Mutations in a nanobody designed against a Rhodospirillales cell wall hydrolase

A helical tryptophan, near a valine and a methionine, is the landmark of the target site on this Rhodospirillales cell wall hydrolase. Polar and charged loops lie alongside. All structures and binding outcomes here are computed, not measured.

Target sequence: MRCLALNVYFEARGEPLKGRYAVAAVTLNRVASPDFPNTICQVVLQGVEYGRDRCQFSWVCDGRSDHPSDVKAWRSARNVALNTLFRKPPDPTKGALCFHATRVRPAWSRVMVRVVRIGRHIYYRQPTTVAQDNHAPPS

Starting nanobody sequence: EVQLVESGGGQVETGGSLRLSCQASGSIPGIYLEAWFRQRPGKEREFVATISSKSGRTTYGSSVKGRFTISRDNAKSTVYLQMNSLKPEDTAVYYCYAWLFKPDSWGQGTQVTVSS

Backbone model:
Amino acid sequence: MRCLALNVYFEARGEPLKGRYAVAAVTLNRVASPDFPNTICQVVLQGVEYGRDRCQFSWVCDGRSDHPSDVKAWRSARNVALNTLFRKPPDPTKGALCFHATRVRPAWSRVMVRVVRIGRHIYYRQPTTVAQDNHAPPS
Amino acid sequence: EVQLVESGGGQVETGGSLRLSCQASGSIPGIYLEAWFRQRPGKEREFVATISSKSGRTTYGSSVKGRFTISRDNAKSTVYLQMNSLKPEDTAVYYCYAWLFKPDSWGQGTQVTVSS
């Protein structure tokens, strides 16, 4: 629960409430994906072992304190994390695995399916492959 | 750092085939997906094909679907692009791409030329 709350706090404390739930949902969607680590803390800390520019979530490796000093924002992040884990609210991102700030355009966004913009983030899911998933050969 | 090296480019006639290879050196645990992009003359770099590193899910650009196949040999840390039924419009520099979440890694590119 703490890893999820920290990720929501640092990634989305300036976002609308729906955006805070979106970051929580992406974190859990990754835990459920075979392409990502299978625990919340492993997902949140992904990339630490490769150095300061490799962390999946930049707050983990930005050299700043990882202590959530804004009491109100921290309480909100904890409540979002708790509700996401135990109340299982509808996923506002509909299965998104990735997001980026609206002011950047990363190359990977061209290989993913855009789902929704919430606040200052755009959320993406994996594309569905029909031929490969059905093992039907092309032609 | 992860370095990507493409090979297998060259000149081929319309209707021919080529297989591109992309070998990764260095540590690649944590790569989420690998992809091929291409840059045709006078155009922006465009998506060709992608494969998820663990699940092996694949997706193709509409212009290459049914003709190109992406695959991965995990033991060799190598991604392949099998290109069949090549057309002159497939002439481009083909780039290998690996998304490690931060930063992205690109290969140097390999030229593919399809003659009429």

Residues are numbered sequentially along each chain, without an antibody numbering scheme. Initially, binder Tyr97 and Trp99 meet target Trp108, while binder Leu33, Phe37, Phe47 and Thr50 surround target Val111. The binder's CDR2 loop reaches target Asp35 and Gln126. All mutations are in the binder, and each mutant is compared with the baseline, the best design up to that point.

(1) L33V/K54W/W99Y/F101Q is predicted to weaken binding greatly. In the baseline, Leu33 of CDR1 touches target Val111 and Lys54 of CDR2 lies against target Pro34 and Asp35. In CDR3, Trp99 contacts target Cys98 and Trp108, and Phe101 contacts target Phe36, Gln46 and Gln56. The mutant has no reliable binding mode, so the loss cannot be localized.

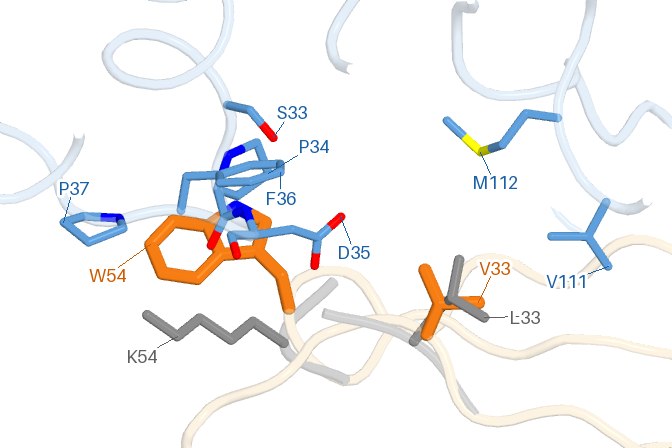
K54W and L33V, overlaid on the baseline pose near target Asp35 and Val111, with old side chains gray, new ones orange and target residues blue. Throughout, dashed lines are the polar contacts of just the one model drawn; a bond that most other predictions lack is treated as absent in the text.

(2) K102R leaves predicted affinity about the same. Lys102 of CDR3 only grazes target Asp53, Arg54, Cys55 and Ser58. Arginine keeps the charge and settles against Ser58, and binder Arg57 gains a hydrogen bond to target Gln126, without net benefit.

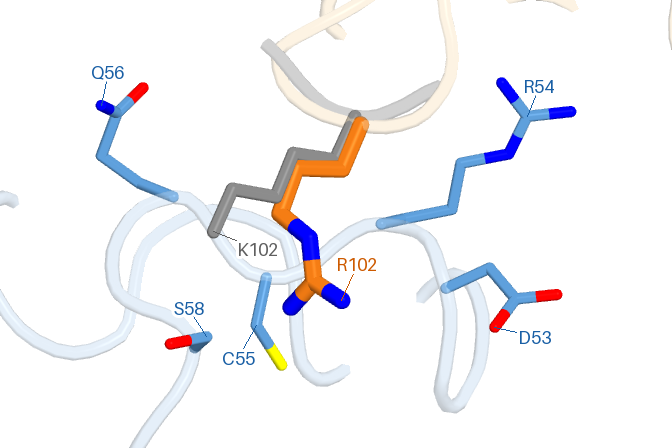
K102R beside target Asp53, Arg54 and Ser58.

(3) P29A/Y32P/S52P/Y97D is a poorer predicted binder, with an uncertain pose. It removes Pro29 from target Tyr50, the hydrogen bonds of Tyr32 and Ser52 to target Gln126, and the bond from Tyr97 to the target Trp108 backbone. Proline cannot donate such bonds and may also distort CDR1 and CDR2.

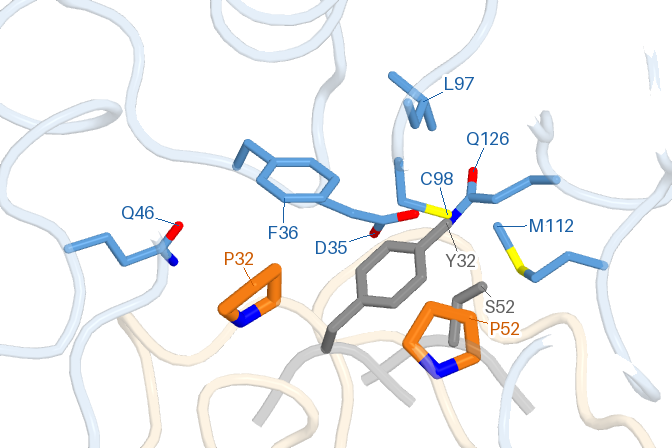
Y32P and S52P near target Asp35, Phe36 and Gln126.

(4) K54F/S55N/W99E/F101D is computed to be highly unfavorable and yields no dependable complex. Lys54 and Ser55 normally hydrogen-bond to target Asp35, while Trp99 and Phe101 cover target Trp108 and Phe36. Placing carboxylates against those aromatic rings is plausibly costly, though the CDR2 mutations may contribute.

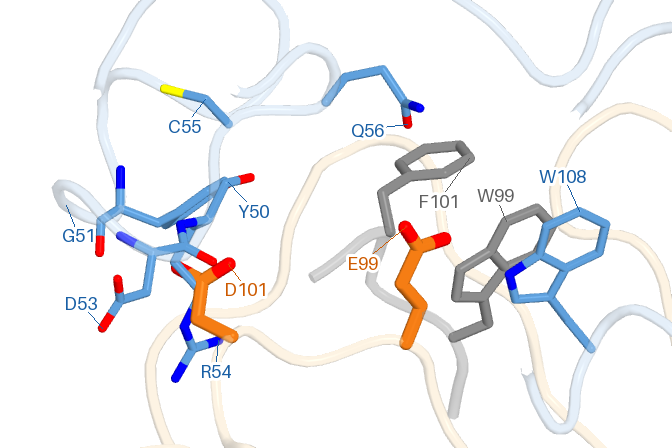
F101D and W99E, overlaid on the baseline pose near target Arg54, Gln56 and Trp108.

(5) For K54H/R57N/T59L/Y97V, predicted affinity is much lower. Arg57 has only marginal baseline contacts, and Thr59 rests on target Pro127. Histidine alters the side chain next to target Asp35, and valine lacks the hydroxyl that bonds to target Trp108. With the pose unresolved, these are only candidate causes.

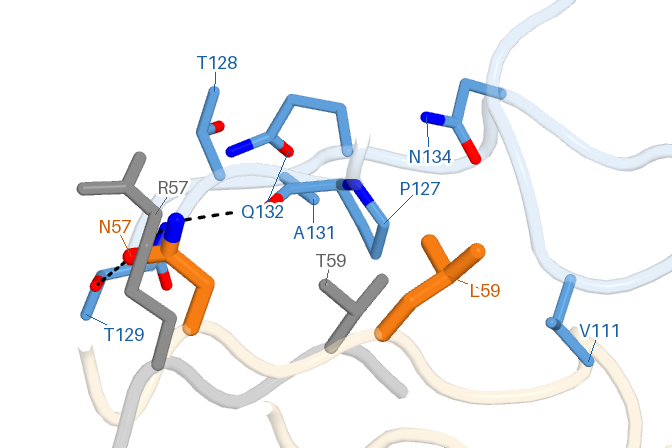
R57N and T59L near target Pro127, Thr128 and Thr129.

(6) S27L/L33V/R57S/F101T is computed to be roughly neutral. Leu27 and Ser57 replace peripheral residues and make no lasting contact, Val33 loses target Val111, and Thr101 only brushes target Gln56. Binder Trp99, Leu100 and Lys102 pick up target Met112, Phe36 and Arg54, respectively, which may compensate. L33V alone is therefore unlikely to explain mutant 1.

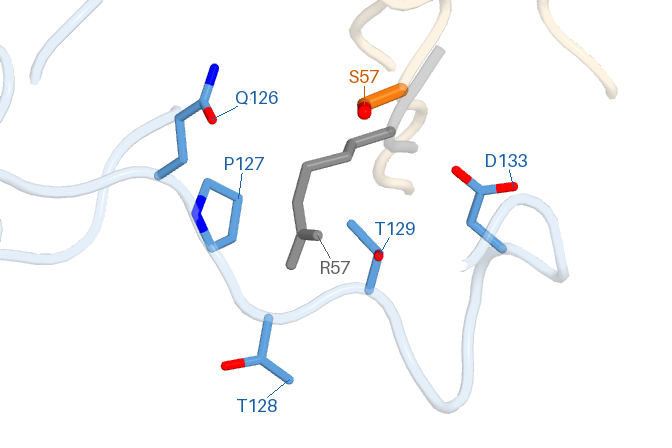
R57S beside target Gln126, Pro127 and Asp133.

(7) S27A/Y32N/Y97L is predicted to weaken binding, and its placement is unreliable. Ser27 makes little contact, but Tyr32 spans target Asp35, Phe36, Met112 and Gln126, and Tyr97 covers target Ala107 while bonding to Trp108. Neither asparagine nor leucine combines a broad ring with a distant hydroxyl, a likely reason for the loss.

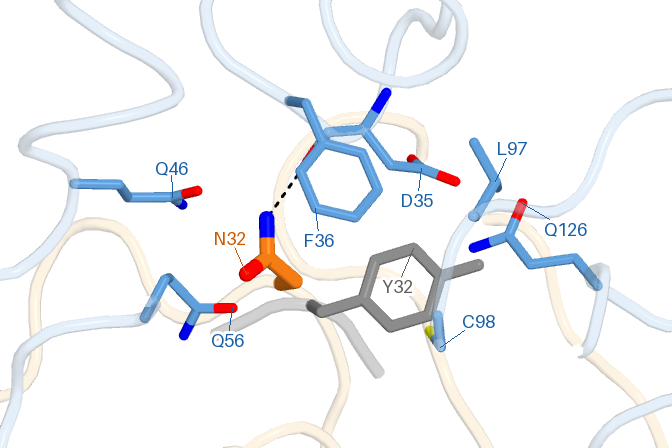
Y32N near target Asp35, Phe36 and Gln126.

(8) S53N/R57K/Y97K is a far poorer predicted binder, with no well-defined pose. Ser53 and Arg57 of CDR2 only skim the target, so suspicion falls on Tyr97, whose ring beside target Ala107 gives way to a charged chain. No mutation is isolated, however.

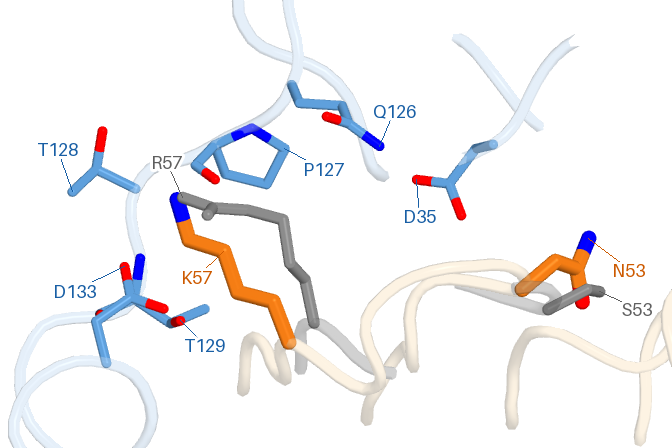
R57K and S53N, overlaid on the baseline pose near target Asp35 and Gln126.

(9) S27N/T59V/F101T/K102R makes little difference to predicted affinity. Asn27 has no stable partner, and Val59, similar in shape to threonine, stays on target Pro127. Thr101 gives up the phenylalanine's contacts, but it and Arg102 both touch and hydrogen-bond to target Arg54. Position 101 apparently need not be aromatic.

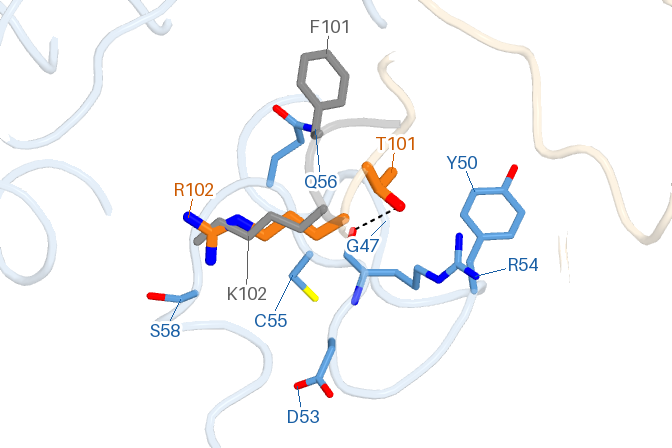
F101T and K102R beside target Arg54 and Gln56.

(10) G30L/S52T/F101L is predicted to strengthen binding and becomes the baseline. Leu30 of CDR1, like the glycine, only grazes target Gln46 and Tyr50. Thr52 loses the hydrogen bond to target Gln126, and Leu101 makes lighter contact than phenylalanine, near target Gln46, Gly47 and Arg54. The contacts do not explain the gain.

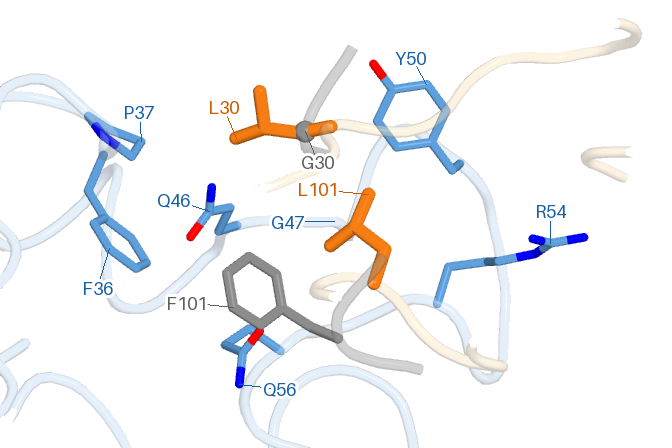
F101L and G30L near target Gln46, Tyr50 and Arg54.

(11) Y32R/R57K/L100S is computed to be unfavorable. The pose shifts, and Arg32 leaves target Asp35 and Met112. It keeps target Phe36 and bonds to Gln46 and Gln56, but lies close to target Arg30, where like charges may repel. Lys57 exchanges a bond to the target Pro127 backbone for one to Gln126, and Ser100 loses a faint contact with target Gln56.

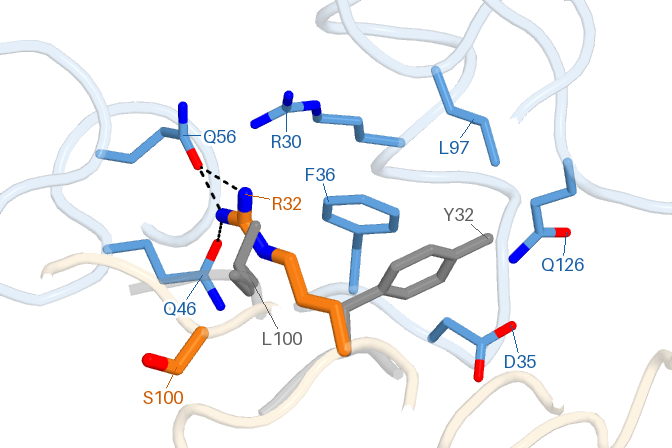
Y32R and L100S near target Arg30, Phe36 and Gln56.

(12) With L33R/R57N/T59W, predicted affinity is essentially unchanged. Arg33 still touches target Val111. Asn57 keeps the bond to the target Pro127 backbone but no longer lies against Gln126. Trp59 extends beyond Pro127 to target Val111, Met112, Val113, Ala136 and Pro137. Gains and losses may cancel, and the baseline stays.

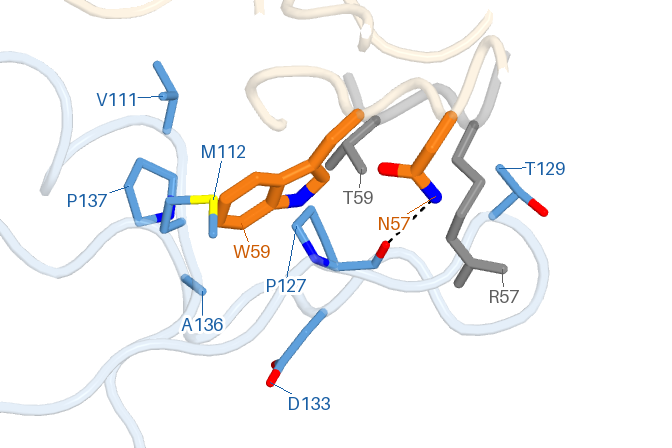
T59W and R57N near target Val111, Met112 and Pro127.

(13) P29G/W99F/K102R/P103S is a better predicted binder and is carried forward. Phe99 preserves the contacts with target Cys98 and Trp108. Gly29 loosens from target Tyr50, and Ser103 leaves target Arg54. Arg102 trades a bond to Arg54 for bonds to the target Asp53 and Cys55 backbones, and lies against Gln56 and Ser58. Since K102R alone was neutral earlier, the gain may depend on its companions, perhaps through a more flexible CDR3.

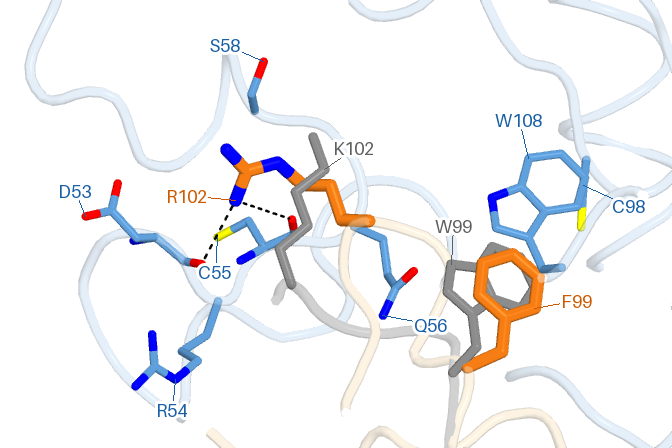
K102R and W99F near target Asp53, Cys55 and Trp108, with the previous binder overlaid on the new pose.

(14) With T59W, predicted affinity is higher, and this mutant becomes the baseline. Thr59 of CDR2 bonds to the target Thr128 backbone. Tryptophan instead bonds to the target Val111 backbone and covers Val111, Met112, Gln126 and Pro127. Binder Tyr32 and Arg57 gain bonds to target Gln126, although a few neighboring contacts lapse. A large ring with a hydrogen-bond donor seems to suit this mostly nonpolar patch. In mutant 12, the other mutations or the different baseline may have masked the benefit.

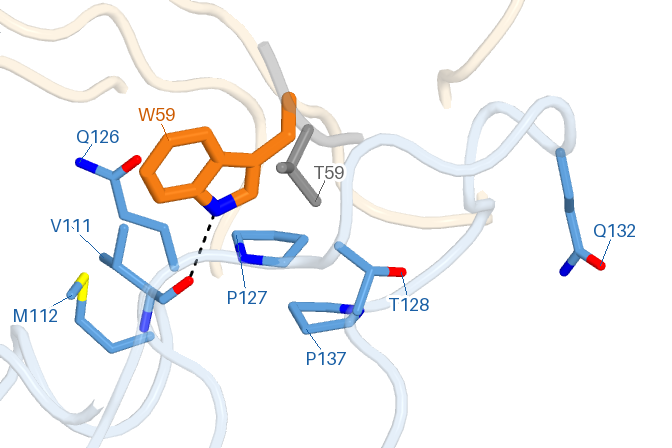
T59W against target Val111, Met112, Gln126 and Pro127.

(15) Y32R/L33Y/R102E is predicted to weaken binding sharply. Arg32 retains only target Phe36, losing Asp35, Met112 and the bond to Gln126. Tyr33 moves from target Val111 to Met112, which binder Trp59 ceases to touch. Glu102 reverses the charge and shifts from target Ser58 to Gln56. Both Y32R mutants fare worse, implicating that mutation without isolating it.

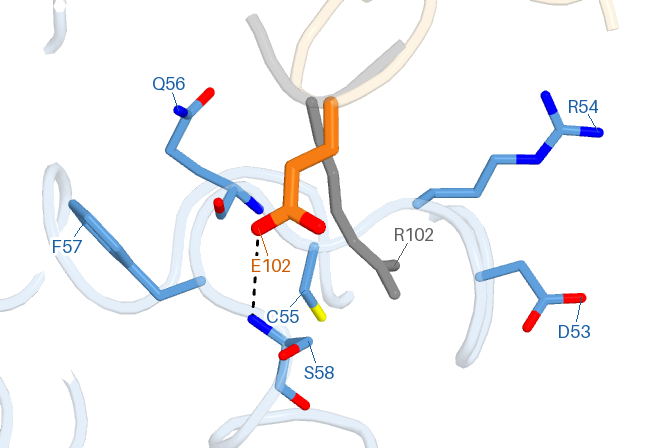
R102E beside target Asp53, Gln56 and Ser58.

(16) Y32F/S53I/F99W is about equal to the baseline as a predicted binder and is not retained. Phe32 keeps target Asp35 and Phe36 but loses Met112 and the bond to Gln126. Trp99 adds target Met112 to Cys98 and Trp108, possibly compensating. Position 53 has no persistent contact either way. The ring at position 32 seems to matter more than its hydroxyl.

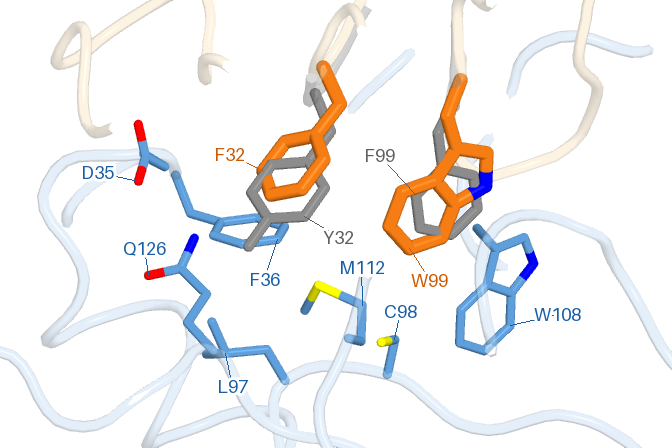
Y32F and F99W near target Phe36, Trp108 and Met112.

The best design is mutant 14, which carries P29G/G30L/S52T/T59W/W99F/F101L/K102R/P103S. It is a far better predicted binder than the starting nanobody, and its interface is modelled with confidence.

Final nanobody sequence: EVQLVESGGGQVETGGSLRLSCQASGSIGLIYLEAWFRQRPGKEREFVATITSKSGRTWYGSSVKGRFTISRDNAKSTVYLQMNSLKPEDTAVYYCYAFLLRSDSWGQGTQVTVSS

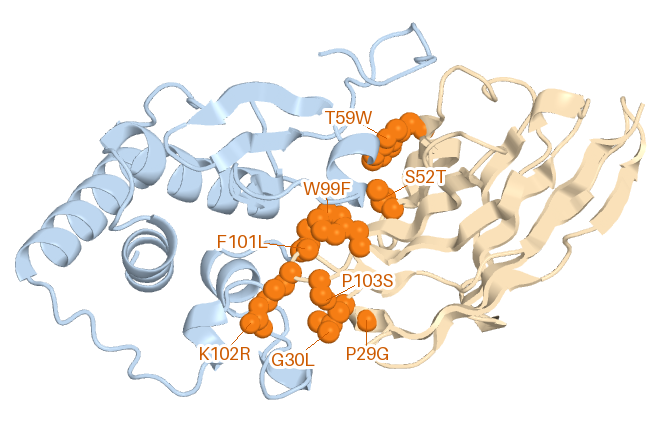
The final complex, with the target pale blue, the binder pale orange and side chains that differ from the start as orange spheres.

For this target, the predictions favor aromatic binder residues around the stretch from Ala107 to Met112. Tyr97 covers target Ala107 and bonds to the Trp108 backbone, and phenylalanine or tryptophan at binder position 99 covers target Cys98 and Trp108. Trp59, the only mutation with an isolated predicted benefit, joins Leu33, Phe37, Phe47 and Thr50 around target Val111. Binder position 32 favors tyrosine or phenylalanine against target Asp35 and Phe36.

At the edges, the predictions favor hydrogen-bonding side chains. Binder Thr52, Lys54 and Ser55 engage target Asp35 and its neighbors, while Arg57, which tolerates some substitution, bonds to target Gln126 through Thr128. Binder positions 27 and 101 are more permissive, and Arg102 suits the loop near target Ser58.

The predictions argue against replacing binder Tyr97, putting arginine or other nonaromatic residues at position 32, swapping Lys54 for a ring, or introducing acids at positions 99, 101 and 102. Each of these appears only alongside other mutations, so the cautions remain inferences.